# Editing an antibody Fv against a Vibrio DUF721 protein

The target is a DUF721 domain-containing protein from Vibrio, possibly just one domain of it. Its binding site consists mostly of loops and is rich in basic residues. All structures and binding effects here were computed, not measured.

Target sequence: MRLERIKEGEFKRLAQLKAFEGVLAQESSTVANKFHLIGVNFTQQVQYAVRAGRTDTLRAWRMDHLTTLIKSHGITRMEVRFSEKPDGS

Starting design: VH: QVQLQQSGPGLVKPSQTLSLTCGISGDSISSKYTSWNWLRQSPSRGLEWLGRTYYNSSWKNDYAVSMKSRITINPDTSRNQFSLQLNSVTPEDTAVYYCARELEVDPDEPVYRMDVWGRGTLVTVSS VL: QSVLTQPPSASGTPGQRVTISCSGSSSNIEDNTVNWYQQVPGKPPKLLIYYNNKRPSGVSDRFSGSKSGTSASLAISGLQSEDEADYYCEADDDNTPAIVFGGGTKLTVL

Backbone model:
């Protein structure tokens, strides 16, 4: 499945167009207790991860901020995935 | 304190390649959450962003759409510097060229700023 | 034509408050953060305001930024002669992965 890194504004636009068949909050491996936002389109075999800004670094939210954002775009269901912390890293 | 030192020729003939280099002191070109940018400024066009290079799992480049066909930005990790090459120049490319560091320090809120700039290099494109 | 629109000039007298506007669109100012730069003649731009309203270390609290809708504003209180410079707003534009600048405002201190 292809991964596209998009700005939050494009995520909003795709959400308004109903382009996502699923929405995922992936726990960040680099920022403790924060989550990356991913919209999924299984039909087109693409994932859209939201980037923080001008580079392709992924944005990481506190879950309460992410919940507010998701609801503001009319999304009522989201999968949450927790990651395993690397030992000794 | 981070400093950027620009170098390169100030005169380039039409159709040739403009080449500039920006050396970095006080920071690493591969630092996380940074990007290394080229910009230019002319009276007719004002400030223009040309492109950037940065490291995130691999080296990445972003170029302004208007420059995409002629521009290359290369990192040089061994010398801690990055370069600009602009092919097929015309007098419209006459400008002061700047390099700048941009920080992206907070992935929770996208906070990015060009906080360190080189002194600028006037490049004149003329026969 | 710059994507972001600024007045070409502004003026004030010492001690006054001056504002400089920056007009854009939903794809740049509204949905993205705004930075401001000061440029003294012969020098590179210097970051003045980032993330709409934050000041880097070393920038006087006489400078403040704000954003509403598709417009941003830089305010300079207690105007001083050394504030005479060009001022630029800057933001991302979502329609292209590009940084866009305003055309600049030349501030004259009378």
């Amino acid at each position: 499945m292809r991964l596209e890194r998009i700005k939050e504004g494009e995520f909003k636009r795709l959400a308004q167009l109903k382009a996502f068949e699923g929405v995922l909050a992936q726990e960040s491996s680099t920022v403790a207790n924060k989550f990356h936002l991913i919209g999924v389109n299984f039909t087109q075999q693409v994932q859209y991860a939201v980037r923080a800004g001008r580079t392709d670094t992924l944005r990481a939210w506190r879950m309460d901020h992410l919940t507010t954002l998701i609801k503001s775009h009319g999304i009522t269901r989201m999968e949450v995935r927790f990651s395993e912390k690397p030992d000794g890293s | 304190q981070v400093q950027l030192q620009q170098s390169g020729p100030g005169l380039v003939k039409p159709s040739q390649t403009l080449s500039l280099t920006c050396g970095i002191s006080g920071d690493s070109i591969s630092s996380k959450y940074t990007s290394w940018n080229w910009l230019r400024q002319s009276p007719s066009r004002g400030l223009e962003w040309l492109g950037r290079t940065y490291y995130n799992s691999s080296w990445k480049n972003d170029y302004a759409v208007s420059m995409k066909s002629r521009i290359t930005i290369n990192p040089d990790t061994s010398r801690n510097q990055f370069s600009l090459q602009l092919n097929s120049v015309t007098p419209e490319d006459t400008a002061v060229y700047y390099c700048a560091r941009e920080l992206e320090v907070d992935p929770d809120e996208p906070v990015y700023r060009m906080d360190v700039w080189g002194r600028g290099t006037l490049v004149t494109v003329s026969s | 034509q710059s994507v972001l629109t600024q007045p070409p000039s502004a003026s004030g007298t010492p001690g006054q408050r001056v504002t400089i506007s920056c007009s854009g669109s939903s794809s740049n100012i509204e949905d993205n953060t705004v930075n401001w730069y000061q440029q003294v003649p012969g020098k590179p731009p210097k970051l003045l305001i980032y993330y709409n309203n934050k000041r880097p270390s070393g920038v006087s609290d006489r400078f403040s930024g704000s954003k509403s809708g598709t417009s941003a504003s830089l305010a300079i209180s207690g105007l001083q002669s050394e504030d005479e410079a060009d001022y630029y707003c800057e933001a991302d534009d979502d329609n292209t992965p590009a940084i866009v600048f305003g055309g600049g405002t030349k501030l004259t201190v009378l």

Numbering is sequential along each chain rather than following an antibody scheme. The starting design gripped the target's Gly53–Ala60 loop and also reached its Lys7 and Lys34. Each mutant was built on, and compared with, the best design so far.

## Heavy-chain Ser35→Glu + light-chain Asp94→Glu

This mutant was predicted to weaken binding and was dropped. Ser35 had only grazed target Thr55, and Asp94 target Lys7. The mutant could not be placed reliably, so neither longer side chain could be singled out as the cause.

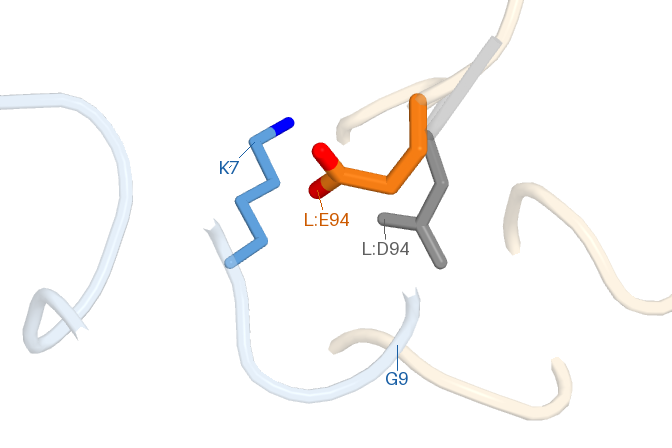
Light-chain Asp94→Glu overlaid on the earlier pose near target Lys7 and Gly9, with the old side chain gray, the new one orange and target residues blue. Each close-up shows one of several predicted models, with close polar atoms joined by dashes; a bond that most other predictions lack is treated as absent in the text.

## Light-chain Ile99→Val

Valine ranked about level with isoleucine and was not kept. Both rested against target Arg54, suggesting that either branched hydrophobic side chain can serve. A new hydrogen bond from the light-chain Asp93 backbone to target Lys7 brought no evident benefit.

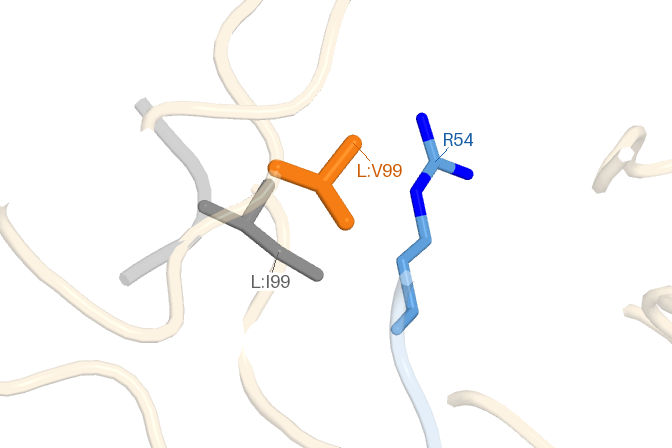
Light-chain Ile99→Val beside target Arg54.

## Heavy-chain Tyr54→Lys + light-chain Ile99→Glu

The pair was expected to reduce affinity and was discarded. Tyr54 had lain against target Thr55 and hydrogen-bonded to the backbone of target Asp56, while Ile99 supported target Arg54. No dependable pose emerged, but replacing both packing residues with charged ones plausibly undermined the grip on this loop.

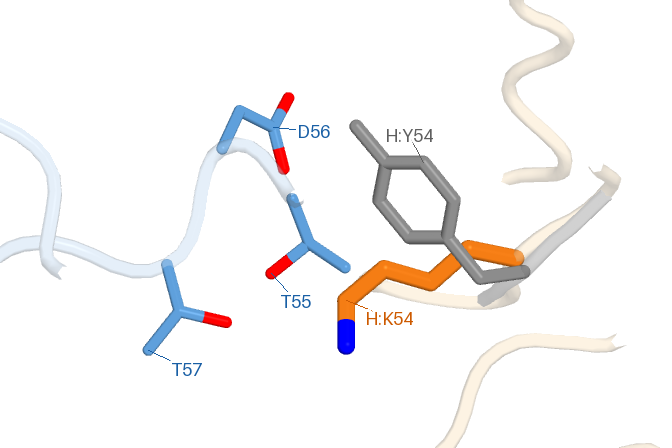
Heavy-chain Tyr54→Lys overlaid on the earlier pose near target Thr55, Asp56 and Thr57.

## Light-chain Pro97→Lys

Lysine here was predicted to boost binding and was carried forward. Neither residue made lasting contact with the target, but light-chain Asn32 gained a hydrogen bond to target Lys7. Removing a rigid proline may have let the neighboring loops settle differently.

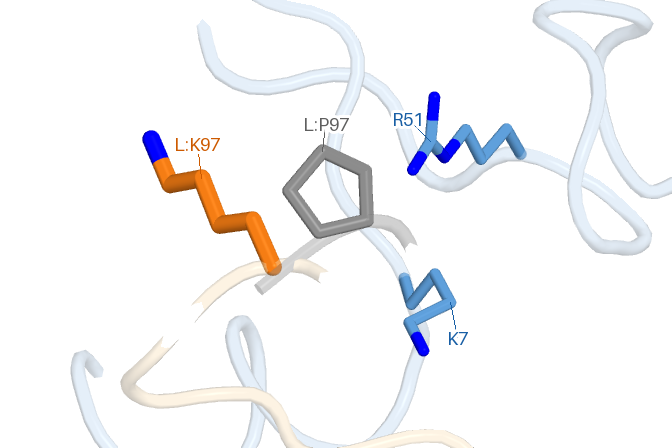
Light-chain Pro97→Lys with target Lys7 and Arg51.

## Light-chain Asp31→Asn + Ile99→Val

Predicted binding was essentially unchanged, and neither edit stayed. Position 31 skimmed target Gly9 with either side chain, and valine again preserved the packing against target Arg54. Heavy-chain Glu104 lost its packing on target Gly53 at no apparent cost.

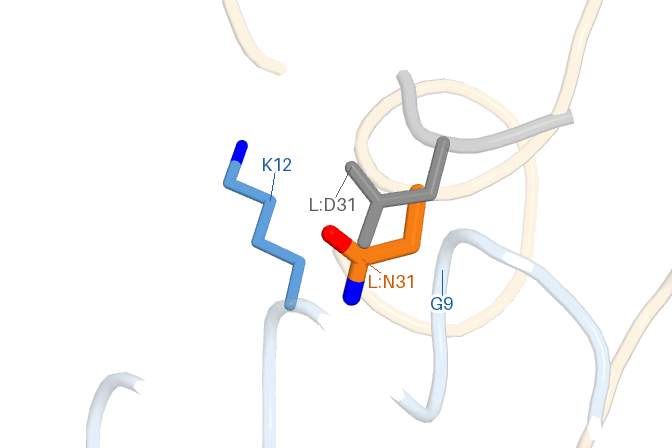
Light-chain Asp31→Asn near target Gly9 and Lys12.

## Heavy-chain Pro107→Leu + Asp108→Glu

This mutant was expected to be a stronger binder and became the best design so far. Leu107 kept proline's backbone hydrogen bond with target Ala60 and added packing against target Thr57.

Glu108 retained aspartate's salt bridge to target Lys34. It also lay against the target's Trp61 and His65 and hydrogen-bonded to His65 and the Arg62 backbone, while its own backbone bonded to target Arg59. Glutamate's extra methylene probably supplied the reach, although the two edits share the credit.

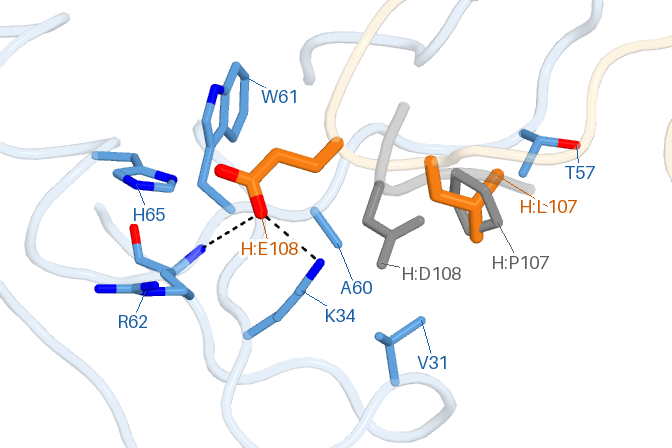
Heavy-chain Pro107→Leu + Asp108→Glu with target Lys34, Thr57, Ala60, Trp61, Arg62 and His65.

## Light-chain Asp31→Asn

On its own, this edit left expected affinity about the same and was set aside. Asp31 had by now formed a salt bridge with target Arg13, which neutral asparagine gave up. That peripheral charge pair apparently contributed little.

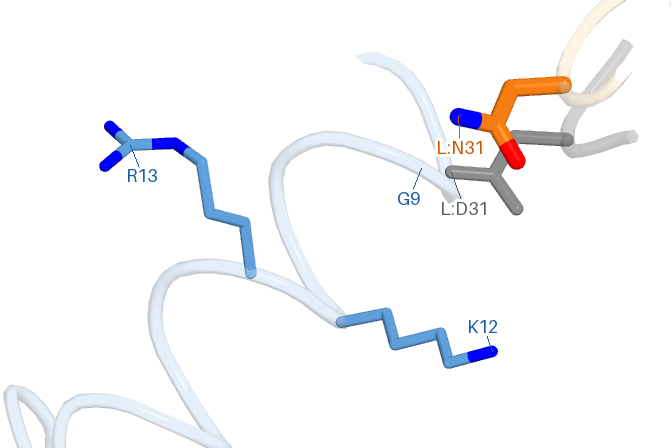
Light-chain Asp31→Asn near target Gly9, Lys12 and Arg13.

## Heavy-chain Tyr112→Arg

Arginine was predicted to weaken binding sharply and was rejected. The tyrosine had packed against target Gly53 and Arg54, and the mutant had no trustworthy pose. The edit likely did double damage, removing a flat aromatic surface and putting positive charge beside a target arginine.

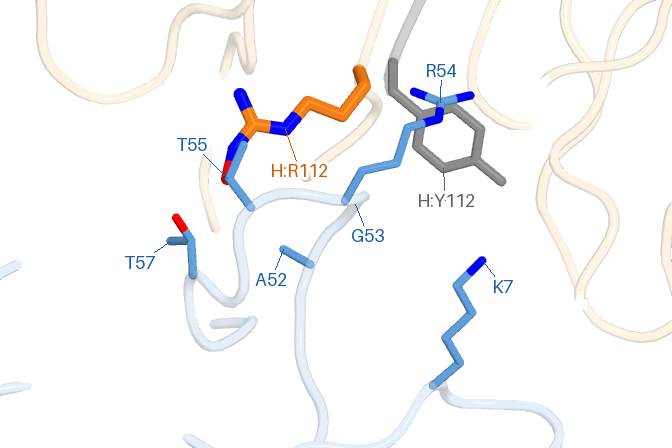
Heavy-chain Tyr112→Arg with target Lys7, Ala52, Gly53, Arg54, Thr55 and Thr57.

## Heavy-chain Thr34→Tyr + Glu108→Lys

This mutant ranked far worse and went no further. Position 34 had no stable target contact before or after. Lys108 lost glutamate's whole network with the target's Lys34, Arg59, Trp61, Arg62 and His65, and heavy-chain Glu104 lost its hydrogen bond to target Thr55. Charge reversal beside a basic patch is the likeliest explanation, though an indirect effect of the bulky Tyr34 remains possible.

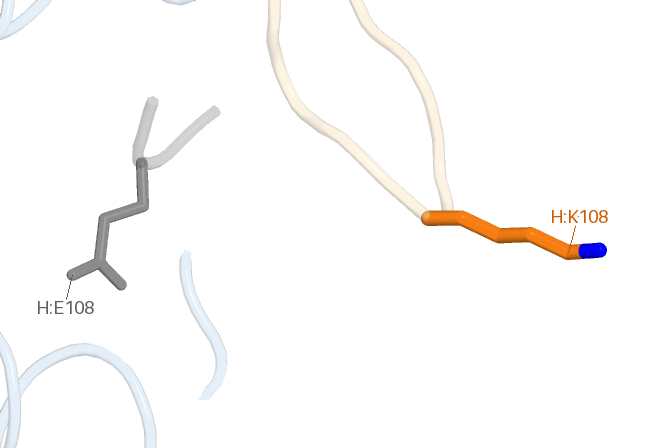
Heavy-chain Glu108→Lys with the old binder overlaid on the new pose and no target residue close enough to draw.

## Light-chain Ser26→Thr

Threonine made no real difference to predicted binding, so serine stayed. Neither engaged the target, leaving the added methyl group nothing there to work on.

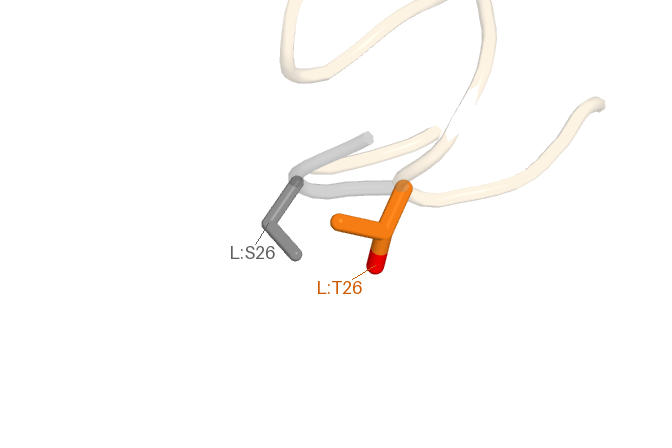
Light-chain Ser26→Thr, with no target residue close enough to draw.

## Heavy-chain Ser57→Glu + light-chain Ser27→Phe

Together these edits were expected to enhance affinity, and both were kept. Neither serine had held on to the target. Glu57 formed a salt bridge with target Arg5, while Phe27 merely brushed target Arg13. The new charge pair is the more persuasive explanation, but it was not tested alone.

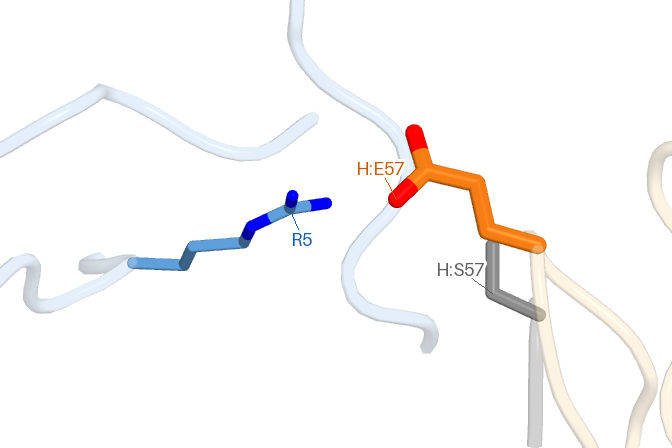
Heavy-chain Ser57→Glu beside target Arg5.

## Light-chain Asp31→Trp + Asn32→Thr

The mutant was predicted to diminish binding and was dropped. Trp31 traded the salt bridge with target Arg13 for a glancing touch on target Lys12, and Thr32 lost the hydrogen bond to target Lys7. Heavy-chain Tyr33 also slipped off target Thr57. Since Asp31→Asn had been harmless, the cost more likely came from tryptophan's bulk or from losing Asn32.

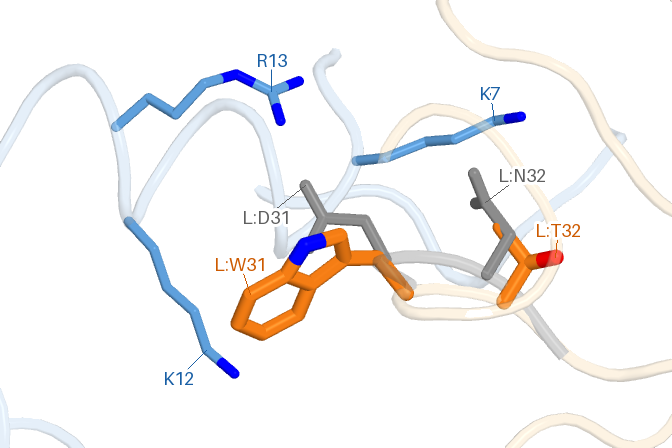
Light-chain Asp31→Trp + Asn32→Thr near target Lys7, Lys12 and Arg13.

## Heavy-chain Pro110→Ala

Alanine ranked better and was adopted. It kept proline's packing against target Arg59 but not against target Ala52. Hydrogen bonds also disappeared between heavy-chain Glu104 and the target's Gly53 and Arg54 backbone, and between heavy-chain Leu107 and target Ala60. The contacts do not explain the gain; a less constrained CDR-H3 is one possibility.

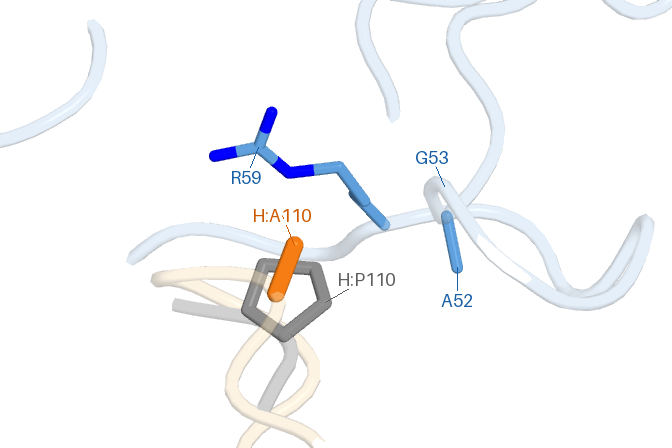
Heavy-chain Pro110→Ala with target Ala52, Gly53 and Arg59.

## Light-chain Asp92→Asn + Asp94→Arg

Expected to be a weaker binder, this mutant was discarded. Asp92 had formed salt bridges with target Lys7 and Arg54, and Asp94 had also paired with Lys7. Asn92 retained only packing and a hydrogen bond with Arg54, while Arg94 had no persistent contact. Stripping negative charge from a loop facing basic residues probably caused the decline.

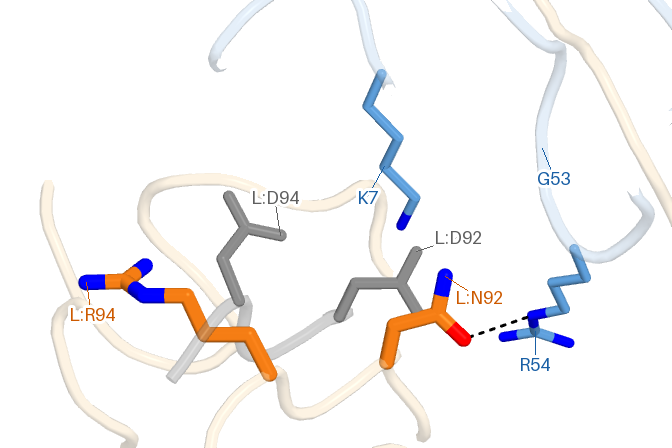
Light-chain Asp92→Asn + Asp94→Arg with target Lys7, Gly53 and Arg54.

## Heavy-chain Lys60→Arg + light-chain Asp92→Glu

This combination ranked worse and was not kept. Arg60 preserved lysine's salt bridge with target Asp56 but sat near the like-charged target Arg5, which lost its salt bridge to heavy-chain Glu57. Glu92 still paired with target Lys7 and leaned on target Arg54, but its other salt bridge moved from Arg54 to target Arg51. Disruption around Arg5 is a plausible cause, though either edit could have contributed.

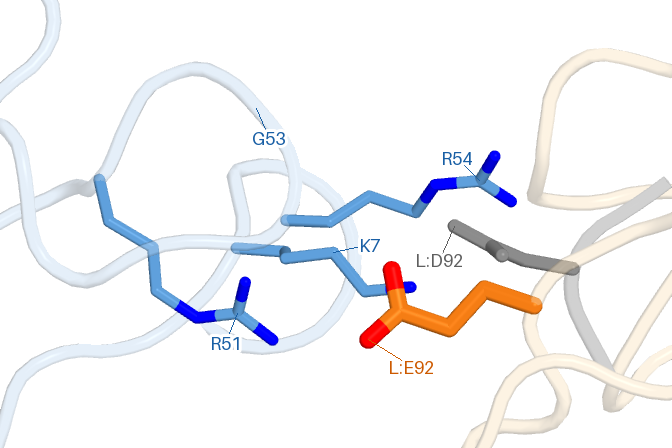
Light-chain Asp92→Glu with target Lys7, Arg51, Gly53 and Arg54.

## Heavy-chain Glu104→Leu + light-chain Asp92→Glu

These edits were predicted to strengthen binding, and both were carried forward. Leu104 exchanged a hydrogen bond to target Thr55 for packing against target Ala52 and Thr57, whose methyl groups suit a hydrophobic partner. Heavy-chain Ala110 and Tyr112 also closed onto Ala52, and Tyr112 hydrogen-bonded to the backbone of target Gly53, although heavy-chain Leu107 left Thr57.

Glu92 kept the salt bridge to target Lys7 and the packing against target Arg54, but lost the charge pair with Arg54. Because Glu92 also appeared in the preceding, worse-ranked mutant, leucine seems the likelier driver.

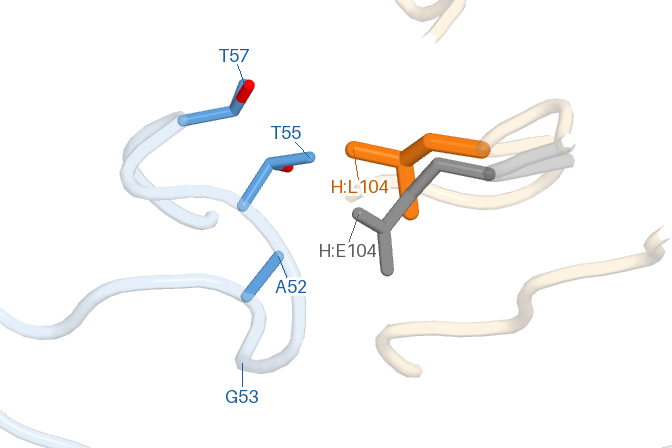
Heavy-chain Glu104→Leu with target Ala52, Gly53, Thr55 and Thr57.

## Heavy-chain Lys32→Thr

Expected affinity hardly moved, and lysine remained. It had made only fleeting contact with target Thr30, so threonine apparently gave up little by losing that touch.

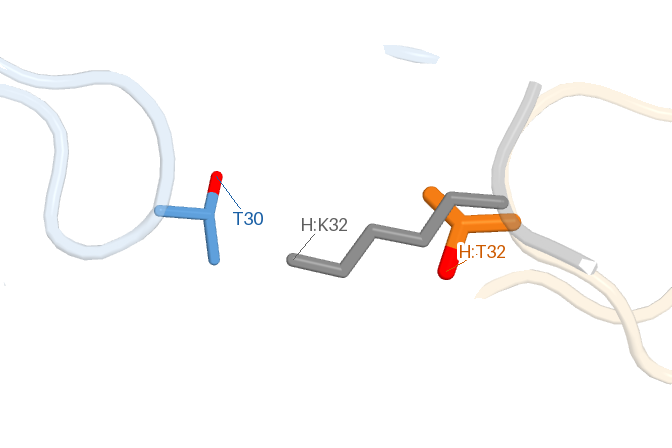
Heavy-chain Lys32→Thr near target Thr30.

## Heavy-chain Tyr33→Gln + Ser35→Leu

The pair was expected to reduce affinity and was rejected. Gln33 lost the tyrosine's packing against target Thr57, while Leu35 pressed on target Thr55, which serine had only grazed. Heavy-chain Arg52 stopped packing against target Arg54, and heavy-chain Tyr112 swapped hydrogen bonds to the target's Gly53 and Arg54 backbone for one to Ala52. The lost ring, the added bulk or both may have displaced the target loop.

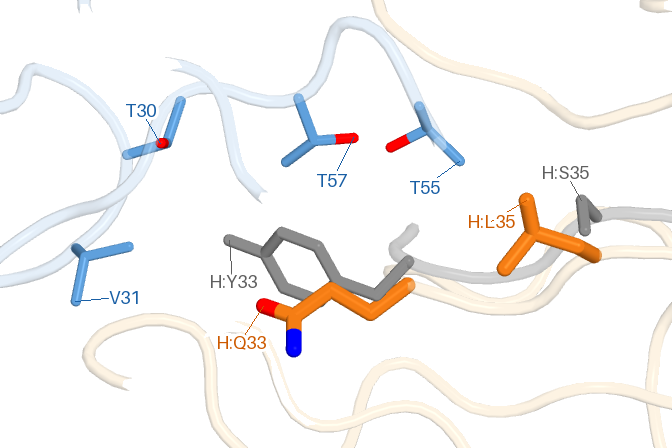
Heavy-chain Tyr33→Gln + Ser35→Leu with target Thr30, Val31, Thr55 and Thr57.

## The final design and what the target wants

The best design overall carried heavy-chain Ser57→Glu + Glu104→Leu + Pro107→Leu + Asp108→Glu + Pro110→Ala and light-chain Ser27→Phe + Asp92→Glu + Pro97→Lys. It ranked far better than the start, with a confidently predicted interface.

Final design: VH: QVQLQQSGPGLVKPSQTLSLTCGISGDSISSKYTSWNWLRQSPSRGLEWLGRTYYNESWKNDYAVSMKSRITINPDTSRNQFSLQLNSVTPEDTAVYYCARELLVDLEEAVYRMDVWGRGTLVTVSS VL: QSVLTQPPSASGTPGQRVTISCSGSSFNIEDNTVNWYQQVPGKPPKLLIYYNNKRPSGVSDRFSGSKSGTSASLAISGLQSEDEADYYCEAEDDNTKAIVFGGGTKLTVL

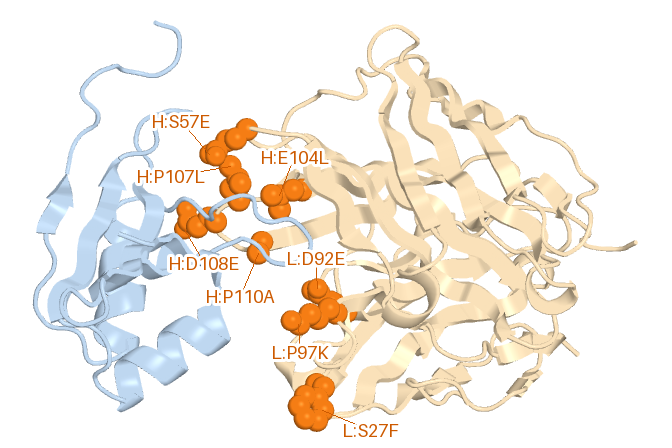
The final complex, with the target pale blue, the binder pale orange and side chains that differ from the start as orange spheres.

The predictions favor acidic side chains facing the target's basic residues. Heavy-chain Glu102 and light-chain Glu90 paired with Arg54, and light-chain Glu92 and Asp94 with Lys7, helped by a hydrogen bond from light-chain Asn32. Heavy-chain Glu57 met Arg5, and heavy-chain Glu108 spanned Lys34 and His65. The acidic target Asp56 instead took heavy-chain Lys60, with a hydrogen bond from heavy-chain Asn56.

Along the target's Ala52–Thr57 stretch, the predictions favor aromatic and hydrophobic packing: heavy-chain Tyr33, Tyr54, Tyr112 and Leu104, with isoleucine or valine at light-chain 99. Alanine was preferred to proline at heavy-chain 110, and lysine to proline at light-chain 97, perhaps for reasons of loop shape.

They argue most directly against arginine at heavy-chain 112. Evidence from paired edits also discourages positive charge at heavy-chain 108 or light-chain 94, arginine at heavy-chain 60, larger residues at heavy-chain 35, and replacing heavy-chain Tyr33 or Tyr54 with flexible polar side chains.